The target is a bacteriocin from Cyanophyceae, possibly a single domain of it: MDKQKLLSSARSFGAEARANQRSSFMTKDDREDLIHTAGVAKWGDLPEELRDGLQAAWNEGFEAESKTYFS

The starting antibody Fv, with heavy (H:) and light (L:) chains each numbered sequentially: VH: EVQLVESGPALVKPTQTLTLTCSFSGFSLSTAGVSVSWIRQPPGKALEWLALIRYSEDYQYITYSSSLKTRLTISKDTSKSQVVLTMTNMDPVDTATYYCARLSLFPDSSYYGFDLWGRGTLVTVSS VL: QPVLTQPPSASGTPGQRVTISCSGSSSDIGIVRASWYQQVPGTAPKLLIYGSNKRPSGVPDRFSGSKSATSASLAISGLQSEDEADYYCAAPDLSRPLAWVFGGGTKLTVL

Predicted starting complex, target first:
Amino acid sequence: MDKQKLLSSARSFGAEARANQRSSFMTKDDREDLIHTAGVAKWGDLPEELRDGLQAAWNEGFEAESKTYFS
Amino acid sequence: EVQLVESGPALVKPTQTLTLTCSFSGFSLSTAGVSVSWIRQPPGKALEWLALIRYSEDYQYITYSSSLKTRLTISKDTSKSQVVLTMTNMDPVDTATYYCARLSLFPDSSYYGFDLWGRGTLVTVSS
Amino acid sequence: QPVLTQPPSASGTPGQRVTISCSGSSSDIGIVRASWYQQVPGTAPKLLIYGSNKRPSGVPDRFSGSKSATSASLAISGLQSEDEADYYCAAPDLSRPLAWVFGGGTKLTVL
């Protein structure tokens, strides 16, 4: 399990959501791709700290992209 | 019909600036999940992604190939359904077929694909 | 700079199954979201697969895609002579939204 790649992927997915004017929710496809990248069967198989970190990274990507559009 | 058409000079001299226009019809660049890219292909070689523009109601988003970003400018022509690419300081190695392509978000998903391509325009850079 | 690596060529005989691999050089490649394109010589590319394993309307089901954490694969079952073409994978560059990288392409020969 490559935590660096998972966090980077989550951040990119959040930024793409903002670039596409999607709502600020991590999608089911984002979660599916993150669990696939992690090599686990379901979201609940990830450690809680990692799930929280992935959600935070996703939010960071979304928020950083929002500042780019309005600055 | 839904299409994109590239236009621009067939021949450019080294150091000159290339300006290419992508004219599209049958869809709107302001449609959610739709953006336009430029992609080039030197004769007999691989596809190379150059730039993308995404336009929405109150903003636009632009990104470039990291290796070429200092030479590229992409913009939307606000008066027409057109996207314009400018590439400065052309060199013979930039000889390629230049495509514009639509990048679309597929319905009910987070996945994109270049689902519509122009036929391409060959640009030759010759001294 | 992220790189997508494909074998430069592949071959098969009519009726066979052929696979073409695509692997990313770094963690900045969104390989689980790869897309695949067919380019018949002299024509523009055509989308075959998006989201690594999904087929747009109009693409025959003998074209399929799969993914792992580090690679994507295109499979063509029931190989036909008209499948002779160049095949490209592409994937998002995760360092920037909506940026993409194309693989070097694979020339498929039908023997």
């Amino acid at each position: 399990m490559d935590k660096q790649k998972l966090l980077s992927s989550a951040r990119s997915f959040g930024a793409e959501a903002r670039a596409n004017q999607r709502s600020s929710f991590m999608t089911k496809d984002d979660r599916e791709d993150l669990i696939h990248t992690a090599g686990v069967a379901k979201w609940g198989d990830l450690p809680e700290e990692l799930r929280d970190g992935l959600q935070a990274a996703w939010n960071e990507g979304f928020e950083a992209e929002s500042k780019t559009y309005f600055s | 019909e839904v299409q994109l058409v590239e236009s621009g000079p067939a021949l450019v001299k080294p150091t000159q600036t290339l300006t290419l226009t992508c004219s599209f019809s049958g869809f709107s660049l302001s449609t959610a999940g739709v953006s336009v890219s430029w992609i080039r292909q030197p004769p007999g070689k691989a596809l190379e992604w150059l730039a993308l523009i995404r336009y929405s109601e109150d903003y636009q988003y632009i990104t470039y190939s990291s290796s070429l970003k200092t030479r590229l400018t992409i913009s939307k022509d606000t008066s027409k359904s057109q996207v314009v690419l400018t590439m400065t300081n052309m060199d013979p190695v930039d000889t390629a077929t230049y495509y514009c392509a639509r990048l679309s978000l597929f319905p009910d998903s987070s996945y994109y694909g270049f689902d519509l391509w122009g036929r391409g325009t060959l640009v030759t850079v010759s001294s | 700079q992220p790189v997508l690596t494909q074998p430069p060529s592949a071959s098969g005989t009519p009726g066979q199954r052929v696979t073409i691999s695509c692997s990313g050089s770094s963690s900045d490649i969104g390989i689980v979201r790869a897309s695949w394109y067919q380019q018949v010589p002299g024509t523009a590319p055509k989308l075959l697969i998006y989201g690594s394993n999904k087929r747009p309307s109009g693409v025959p089901d003998r074209f399929s895609g799969s993914k792992s954490a580090t690679s994507a694969s295109l499979a063509i079952s029931g190989l036909q002579s008209e499948d002779e073409a160049d095949y490209y994978c592409a994937a998002p560059d995760l360092s920037r939204p909506l940026a993409w990288v194309f693989g070097g392409g694979t020339k498929l020969t039908v023997l």

All structures and binding outcomes here are computed predictions, not measurements.

The first candidate changes H:serine 110 to asparagine, H:tyrosine 111 to serine and H:tyrosine 112 to histidine. We'd expect weaker binding than from the starting design, which remains the running best. In the original CDR-H3, H:Ser110 hydrogen-bonds to the target's Arg22, Thr27 and Asp29 (target residues carry no prefix), H:Tyr111 to Asp33 and H:Tyr112 to Asn20. The variant cannot be placed reliably, and no single substitution can be blamed.

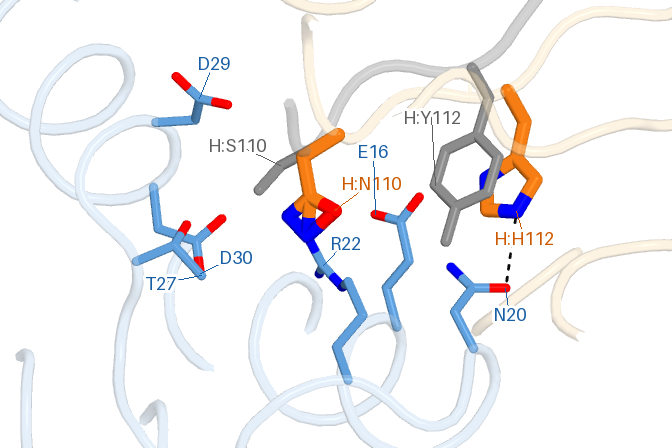
H:serine 110 to asparagine and H:tyrosine 112 to histidine near Asn20, Arg22, Thr27 and Asp29, with old side chains gray, new ones orange and target residues blue. Throughout, dashed lines are the polar contacts of just the one model drawn; the text goes by what most predictions agree on, which may be fewer bonds.

The second candidate combines H:tyrosine 111 to phenylalanine, L:aspartate 28 to glycine and L:leucine 94 to lysine. Predicted binding moves downward. Phenylalanine lacks a hydroxyl to offer Asp33, and lysine puts a charge where leucine rests against Ser12; L:Asp28 has no stable contact to lose. With the pose uncertain, the cause stays open.

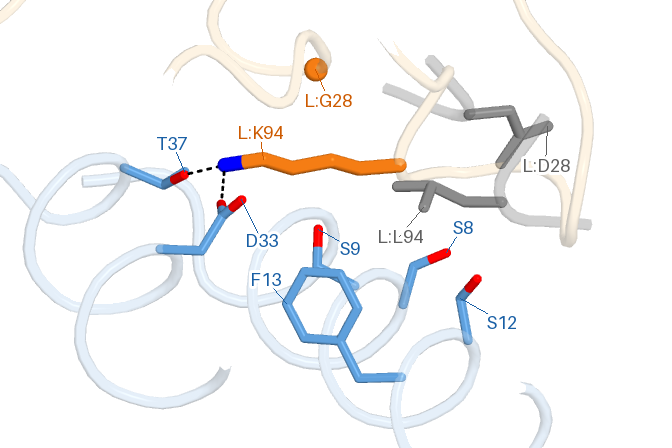
L:leucine 94 to lysine and L:aspartate 28 to glycine, with Ser12, Phe13 and Asp33.

With L:leucine 94 to isoleucine alone, modelled binding resembles the running best's. This CDR-L3 residue gives up its backbone hydrogen bond to Ser12 and lies along Ser8, Ser9 and Ser12, apparently an even trade. It is not kept.

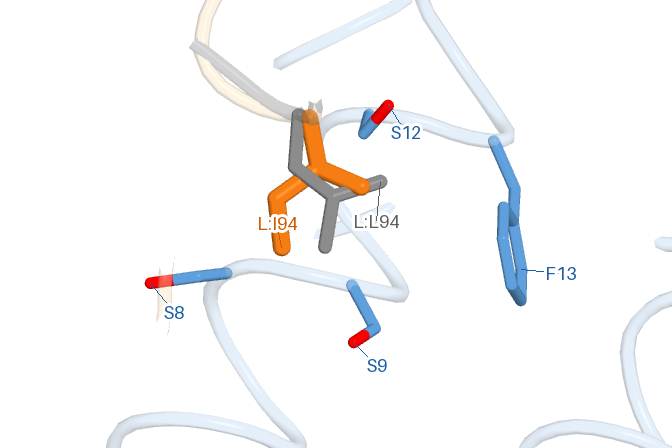
L:leucine 94 to isoleucine beside Ser8, Ser9 and Ser12.

For L:isoleucine 31 to aspartate, in CDR-L1, we'd expect weaker binding than the running best's. The isoleucine has no consistent target contact and the variant has no dependable pose, so contacts do not explain this. Repulsion from nearby Asp33 is one possibility.

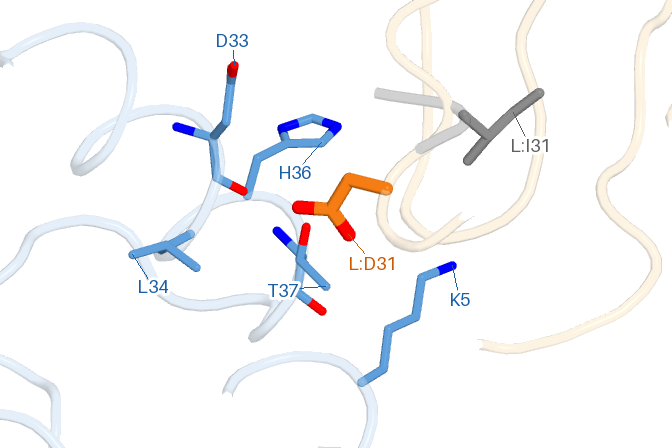
L:isoleucine 31 to aspartate, overlaid on the earlier pose near Lys5, Asp33 and Thr37.

Changing H:tyrosine 59 to phenylalanine leaves predicted binding level. The CDR-H2 ring still rests against Gln21 and Tyr69 but loses its hydrogen bond to the Ala19 backbone, suggesting that bond adds little. Tyrosine stays.

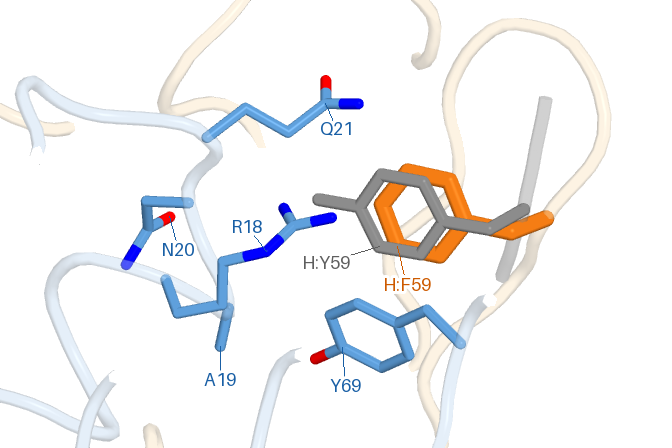
H:tyrosine 59 to phenylalanine, with Ala19, Gln21 and Tyr69.

The next candidate carries H:glutamine 60 to isoleucine, H:tyrosine 111 to glycine and L:serine 27 to aspartate. Its computed binding trails the running best's. H:Gln60 only grazes Tyr69 and L:Ser27 sits against Lys5, while glycine removes the whole ring that meets Asp29 and Asp33. That loss is a plausible cause, but it is not isolated and the pose is unresolved.

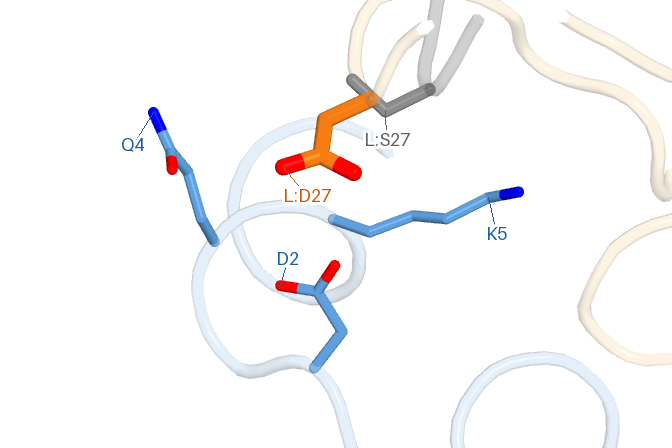
L:serine 27 to aspartate near Asp2, Gln4 and Lys5.

For H:tyrosine 61 to histidine, we'd expect stronger binding, and this becomes the running best. Where tyrosine leans on Tyr69, the smaller, polar histidine hydrogen-bonds to Glu65, whose carboxylate is a natural partner for a donor. H:Tyr59 also turns to Glu65, leaving Ala19 and Gln21, and the H:Gly33 backbone bonds to Asn20, while L:Arg33 loses its salt bridge to Glu16. The gain may reflect this whole rearrangement.

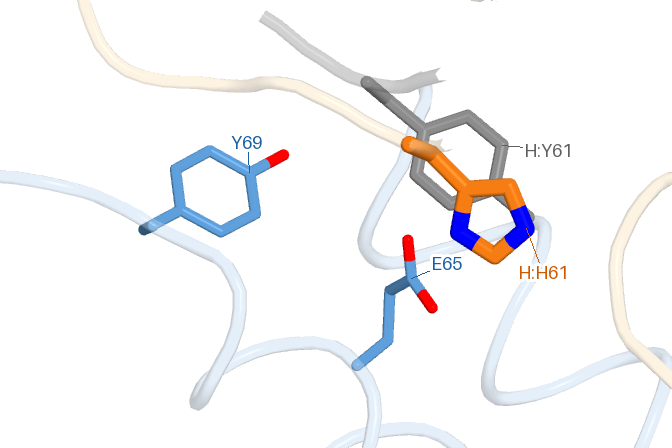
H:tyrosine 61 to histidine beside Glu65 and Tyr69.

On that background come H:serine 56 to tyrosine and L:valine 32 to isoleucine. The predicted direction is upward, and both are carried forward. H:Ser56 has by now lost its initial bond to Gln21, and the larger tyrosine reaches that residue again. L:Ile32 meets Asp33 and His36 just as valine does, and H:Tyr59 lets go of Glu65. The new ring contact is suggestive, but either substitution could be responsible.

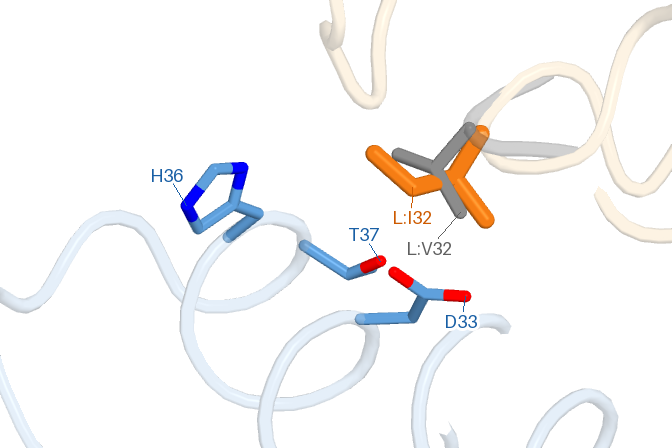
L:valine 32 to isoleucine, with Asp33, His36 and Thr37.

With L:arginine 33 to lysine and L:leucine 94 to glutamate, modelled binding falls far behind the running best's. L:Arg33 lies against Phe13 and forms salt bridges with Asp30 and Asp33, while L:Leu94 touches Ser9 and Ser12. No reliable pose emerges. Lysine keeps the charge but may not span the carboxylates as arginine's broad guanidinium does, and glutamate may be repelled by Glu16.

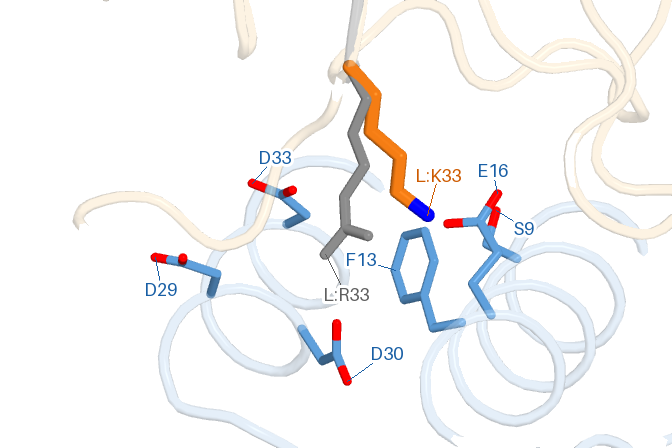
L:arginine 33 to lysine, overlaid on the earlier pose among Phe13, Glu16, Asp30 and Asp33.

For L:leucine 94 to serine with L:proline 97 to isoleucine, we'd expect binding on par with the running best's. Serine only brushes Ser8 and Ser12, whereas isoleucine extends proline's Ala15 contact to Glu16 and Glu65. In CDR-L1, L:Ile31 gains contacts as L:Ile32 loses them. The changes seem to cancel, and neither substitution is kept.

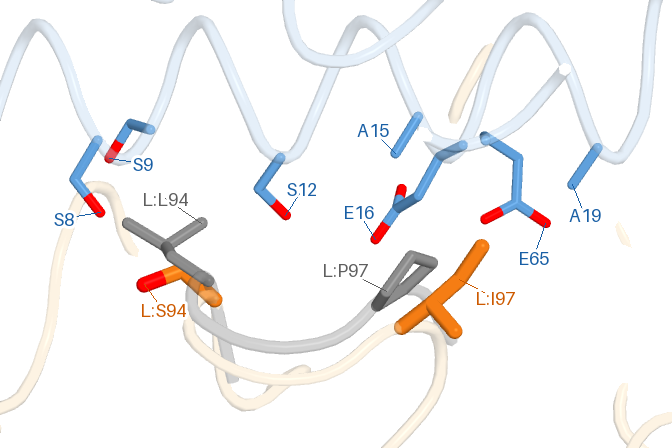
L:proline 97 to isoleucine and L:leucine 94 to serine, with Ser12, Ala15, Glu16 and Glu65.

Changing H:tyrosine 112 to asparagine moves predicted binding upward, giving a new running best. The compact amide keeps the hydrogen bond to Asn20 without the ring's packing. Elsewhere, H:Ala32 meets Gln21 and H:His61 bonds to Thr68, so the smaller residue may let the heavy chain settle more favorably.

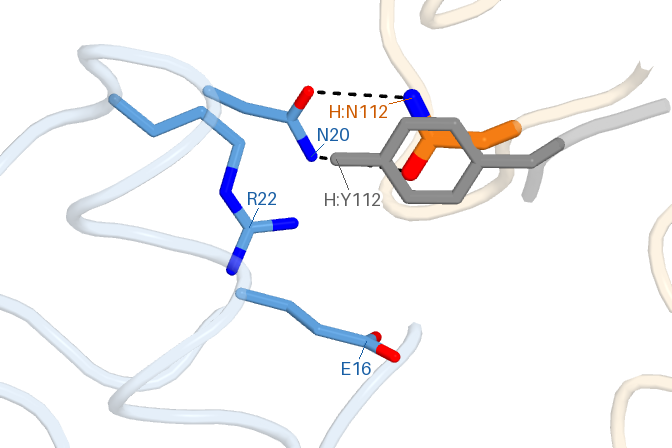
H:tyrosine 112 to asparagine near Glu16, Asn20 and Arg22.

With H:aspartate 108 to glycine, computed binding resembles the running best's. Either residue only skims Asp29, which may be why removing the negative charge matters little. Aspartate is retained.

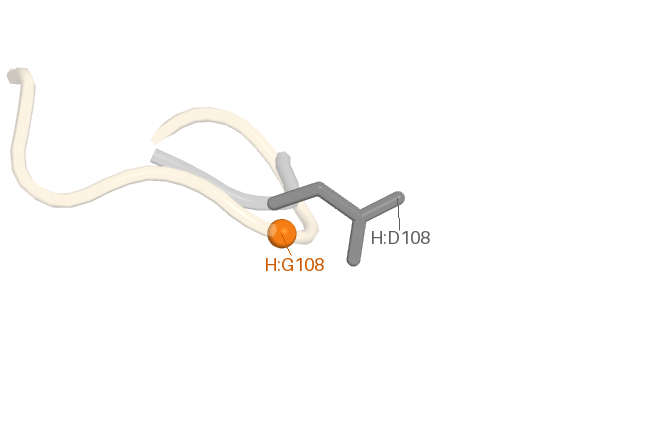
H:aspartate 108 to glycine, with no target residue close enough to draw.

Another candidate joins H:arginine 54 to leucine, H:serine 110 to histidine and L:arginine 33 to phenylalanine. We'd expect far weaker binding. In the running best, H:Arg54 pairs with Glu65, L:Arg33 pairs with Glu16, Asp30 and Asp33, and H:Ser110 bonds to Arg22, Thr27 and Asp29. The variant's placement is uncertain. Losing both positive charges is probably costly, and histidine may crowd the serine's site, but these effects cannot be separated.

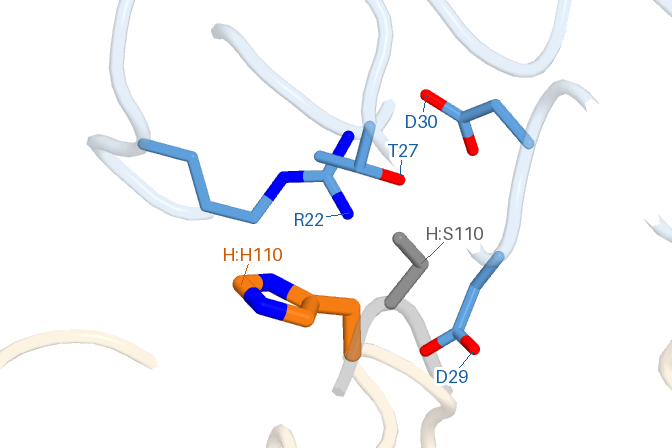
H:serine 110 to histidine, overlaid on the earlier pose beside Arg22, Thr27 and Asp29.

Changing H:valine 36 to leucine produces no clear shift in predicted binding. Neither side chain engages the target from this CDR-H1 position, and valine stays.

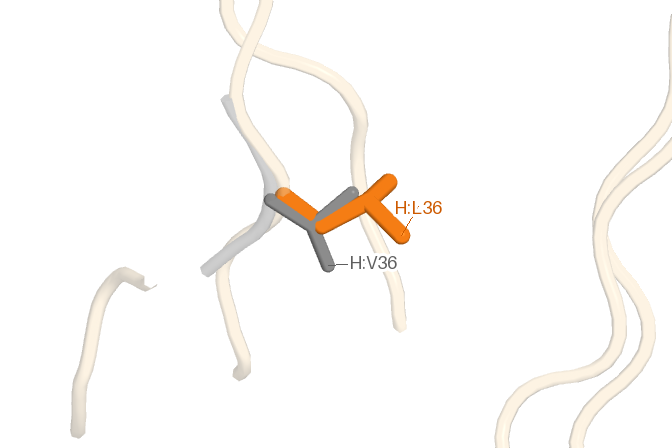
H:valine 36 to leucine, with no target residue within drawing range.

With H:tyrosine 111 to isoleucine alone, modelled binding trails the running best's by a wide margin. Tyrosine lies across Asp29 and Asp33 and hydrogen-bonds to the latter, while isoleucine scarcely reaches Asp33. A shorter, branched hydrocarbon apparently cannot replace the ring and hydroxyl on this acidic stretch of helix. This also fits the earlier setbacks in candidates that replace H:Tyr111.

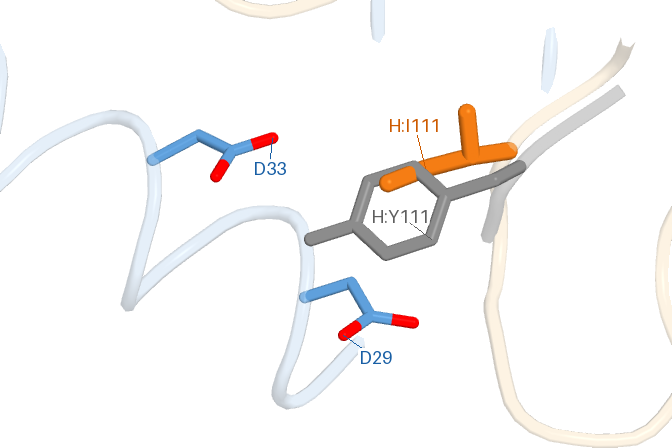
H:tyrosine 111 to isoleucine beside Asp29 and Asp33.

For the combination of H:tyrosine 56 to phenylalanine, H:tyrosine 59 to phenylalanine and L:leucine 94 to tyrosine, we'd expect stronger binding than the running best's, and all three are kept. H:Phe56 retains Arg18, Gln21 and Tyr69 and adds Phe70, while neither ring at H:59 holds a target contact. L:Tyr94 trades Ser9 for Phe13 and Glu16, keeps Ser12 and hydrogen-bonds to Glu16. H:His61 releases Thr68. The added contacts at H:56 and L:94 could each contribute, though neither is tested alone.

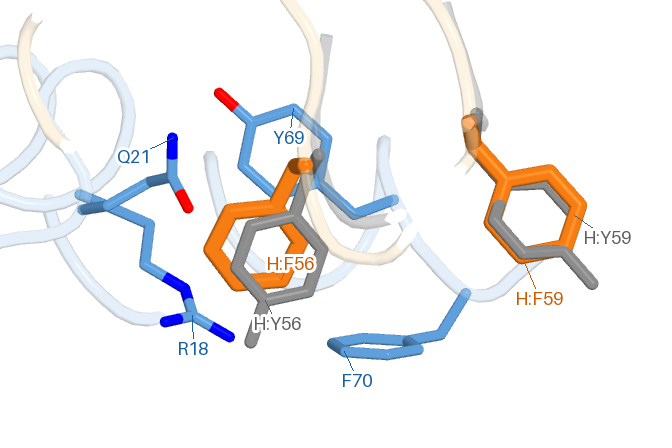
H:tyrosine 56 to phenylalanine and H:tyrosine 59 to phenylalanine, with Arg18, Gln21, Tyr69 and Phe70.

This candidate is the overall best, with a confidently modelled interface and predicted binding far stronger than the starting design's. It carries H:Phe56, H:Phe59, H:His61, H:Asn112, L:Ile32 and L:Tyr94.

Its sequence: VH: EVQLVESGPALVKPTQTLTLTCSFSGFSLSTAGVSVSWIRQPPGKALEWLALIRYFEDFQHITYSSSLKTRLTISKDTSKSQVVLTMTNMDPVDTATYYCARLSLFPDSSYNGFDLWGRGTLVTVSS VL: QPVLTQPPSASGTPGQRVTISCSGSSSDIGIIRASWYQQVPGTAPKLLIYGSNKRPSGVPDRFSGSKSATSASLAISGLQSEDEADYYCAAPDYSRPLAWVFGGGTKLTVL

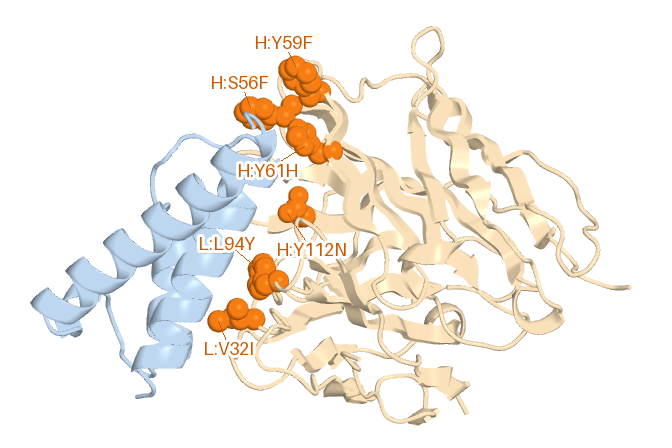
The final complex, with the target pale blue, the binder pale orange and side chains that differ from the start as orange spheres.

The predictions favor a binder that meets this target's acidic residues with positive charges and hydrogen-bond donors. The clearest case is tyrosine at H:111, against Asp29 and Asp33. They also favor keeping arginine at L:33 for Glu16, Asp30 and Asp33, arginine at H:54 for Glu65, and a small, polar serine at H:110 for Arg22 and Thr27, although that evidence comes from combined substitutions. Framework residue L:Lys67 also pairs with Asp33 but is untested.

Around this core, the predictions prefer smaller polar residues to tyrosine at two positions: asparagine at H:112, facing Asn20, and histidine at H:61, whose partner varies and ends as Tyr69. Aromatic rings accompany predicted gains at H:56, by Gln21, Tyr69 and Phe70, and at L:94, by Phe13 and Glu16. The substitutions tried alone at H:36, H:59 and H:108 make little difference. The predictions argue against replacing H:Tyr111, giving up the interface arginines or putting aspartate at L:31 and, less certainly, against a charge of either sign at L:94.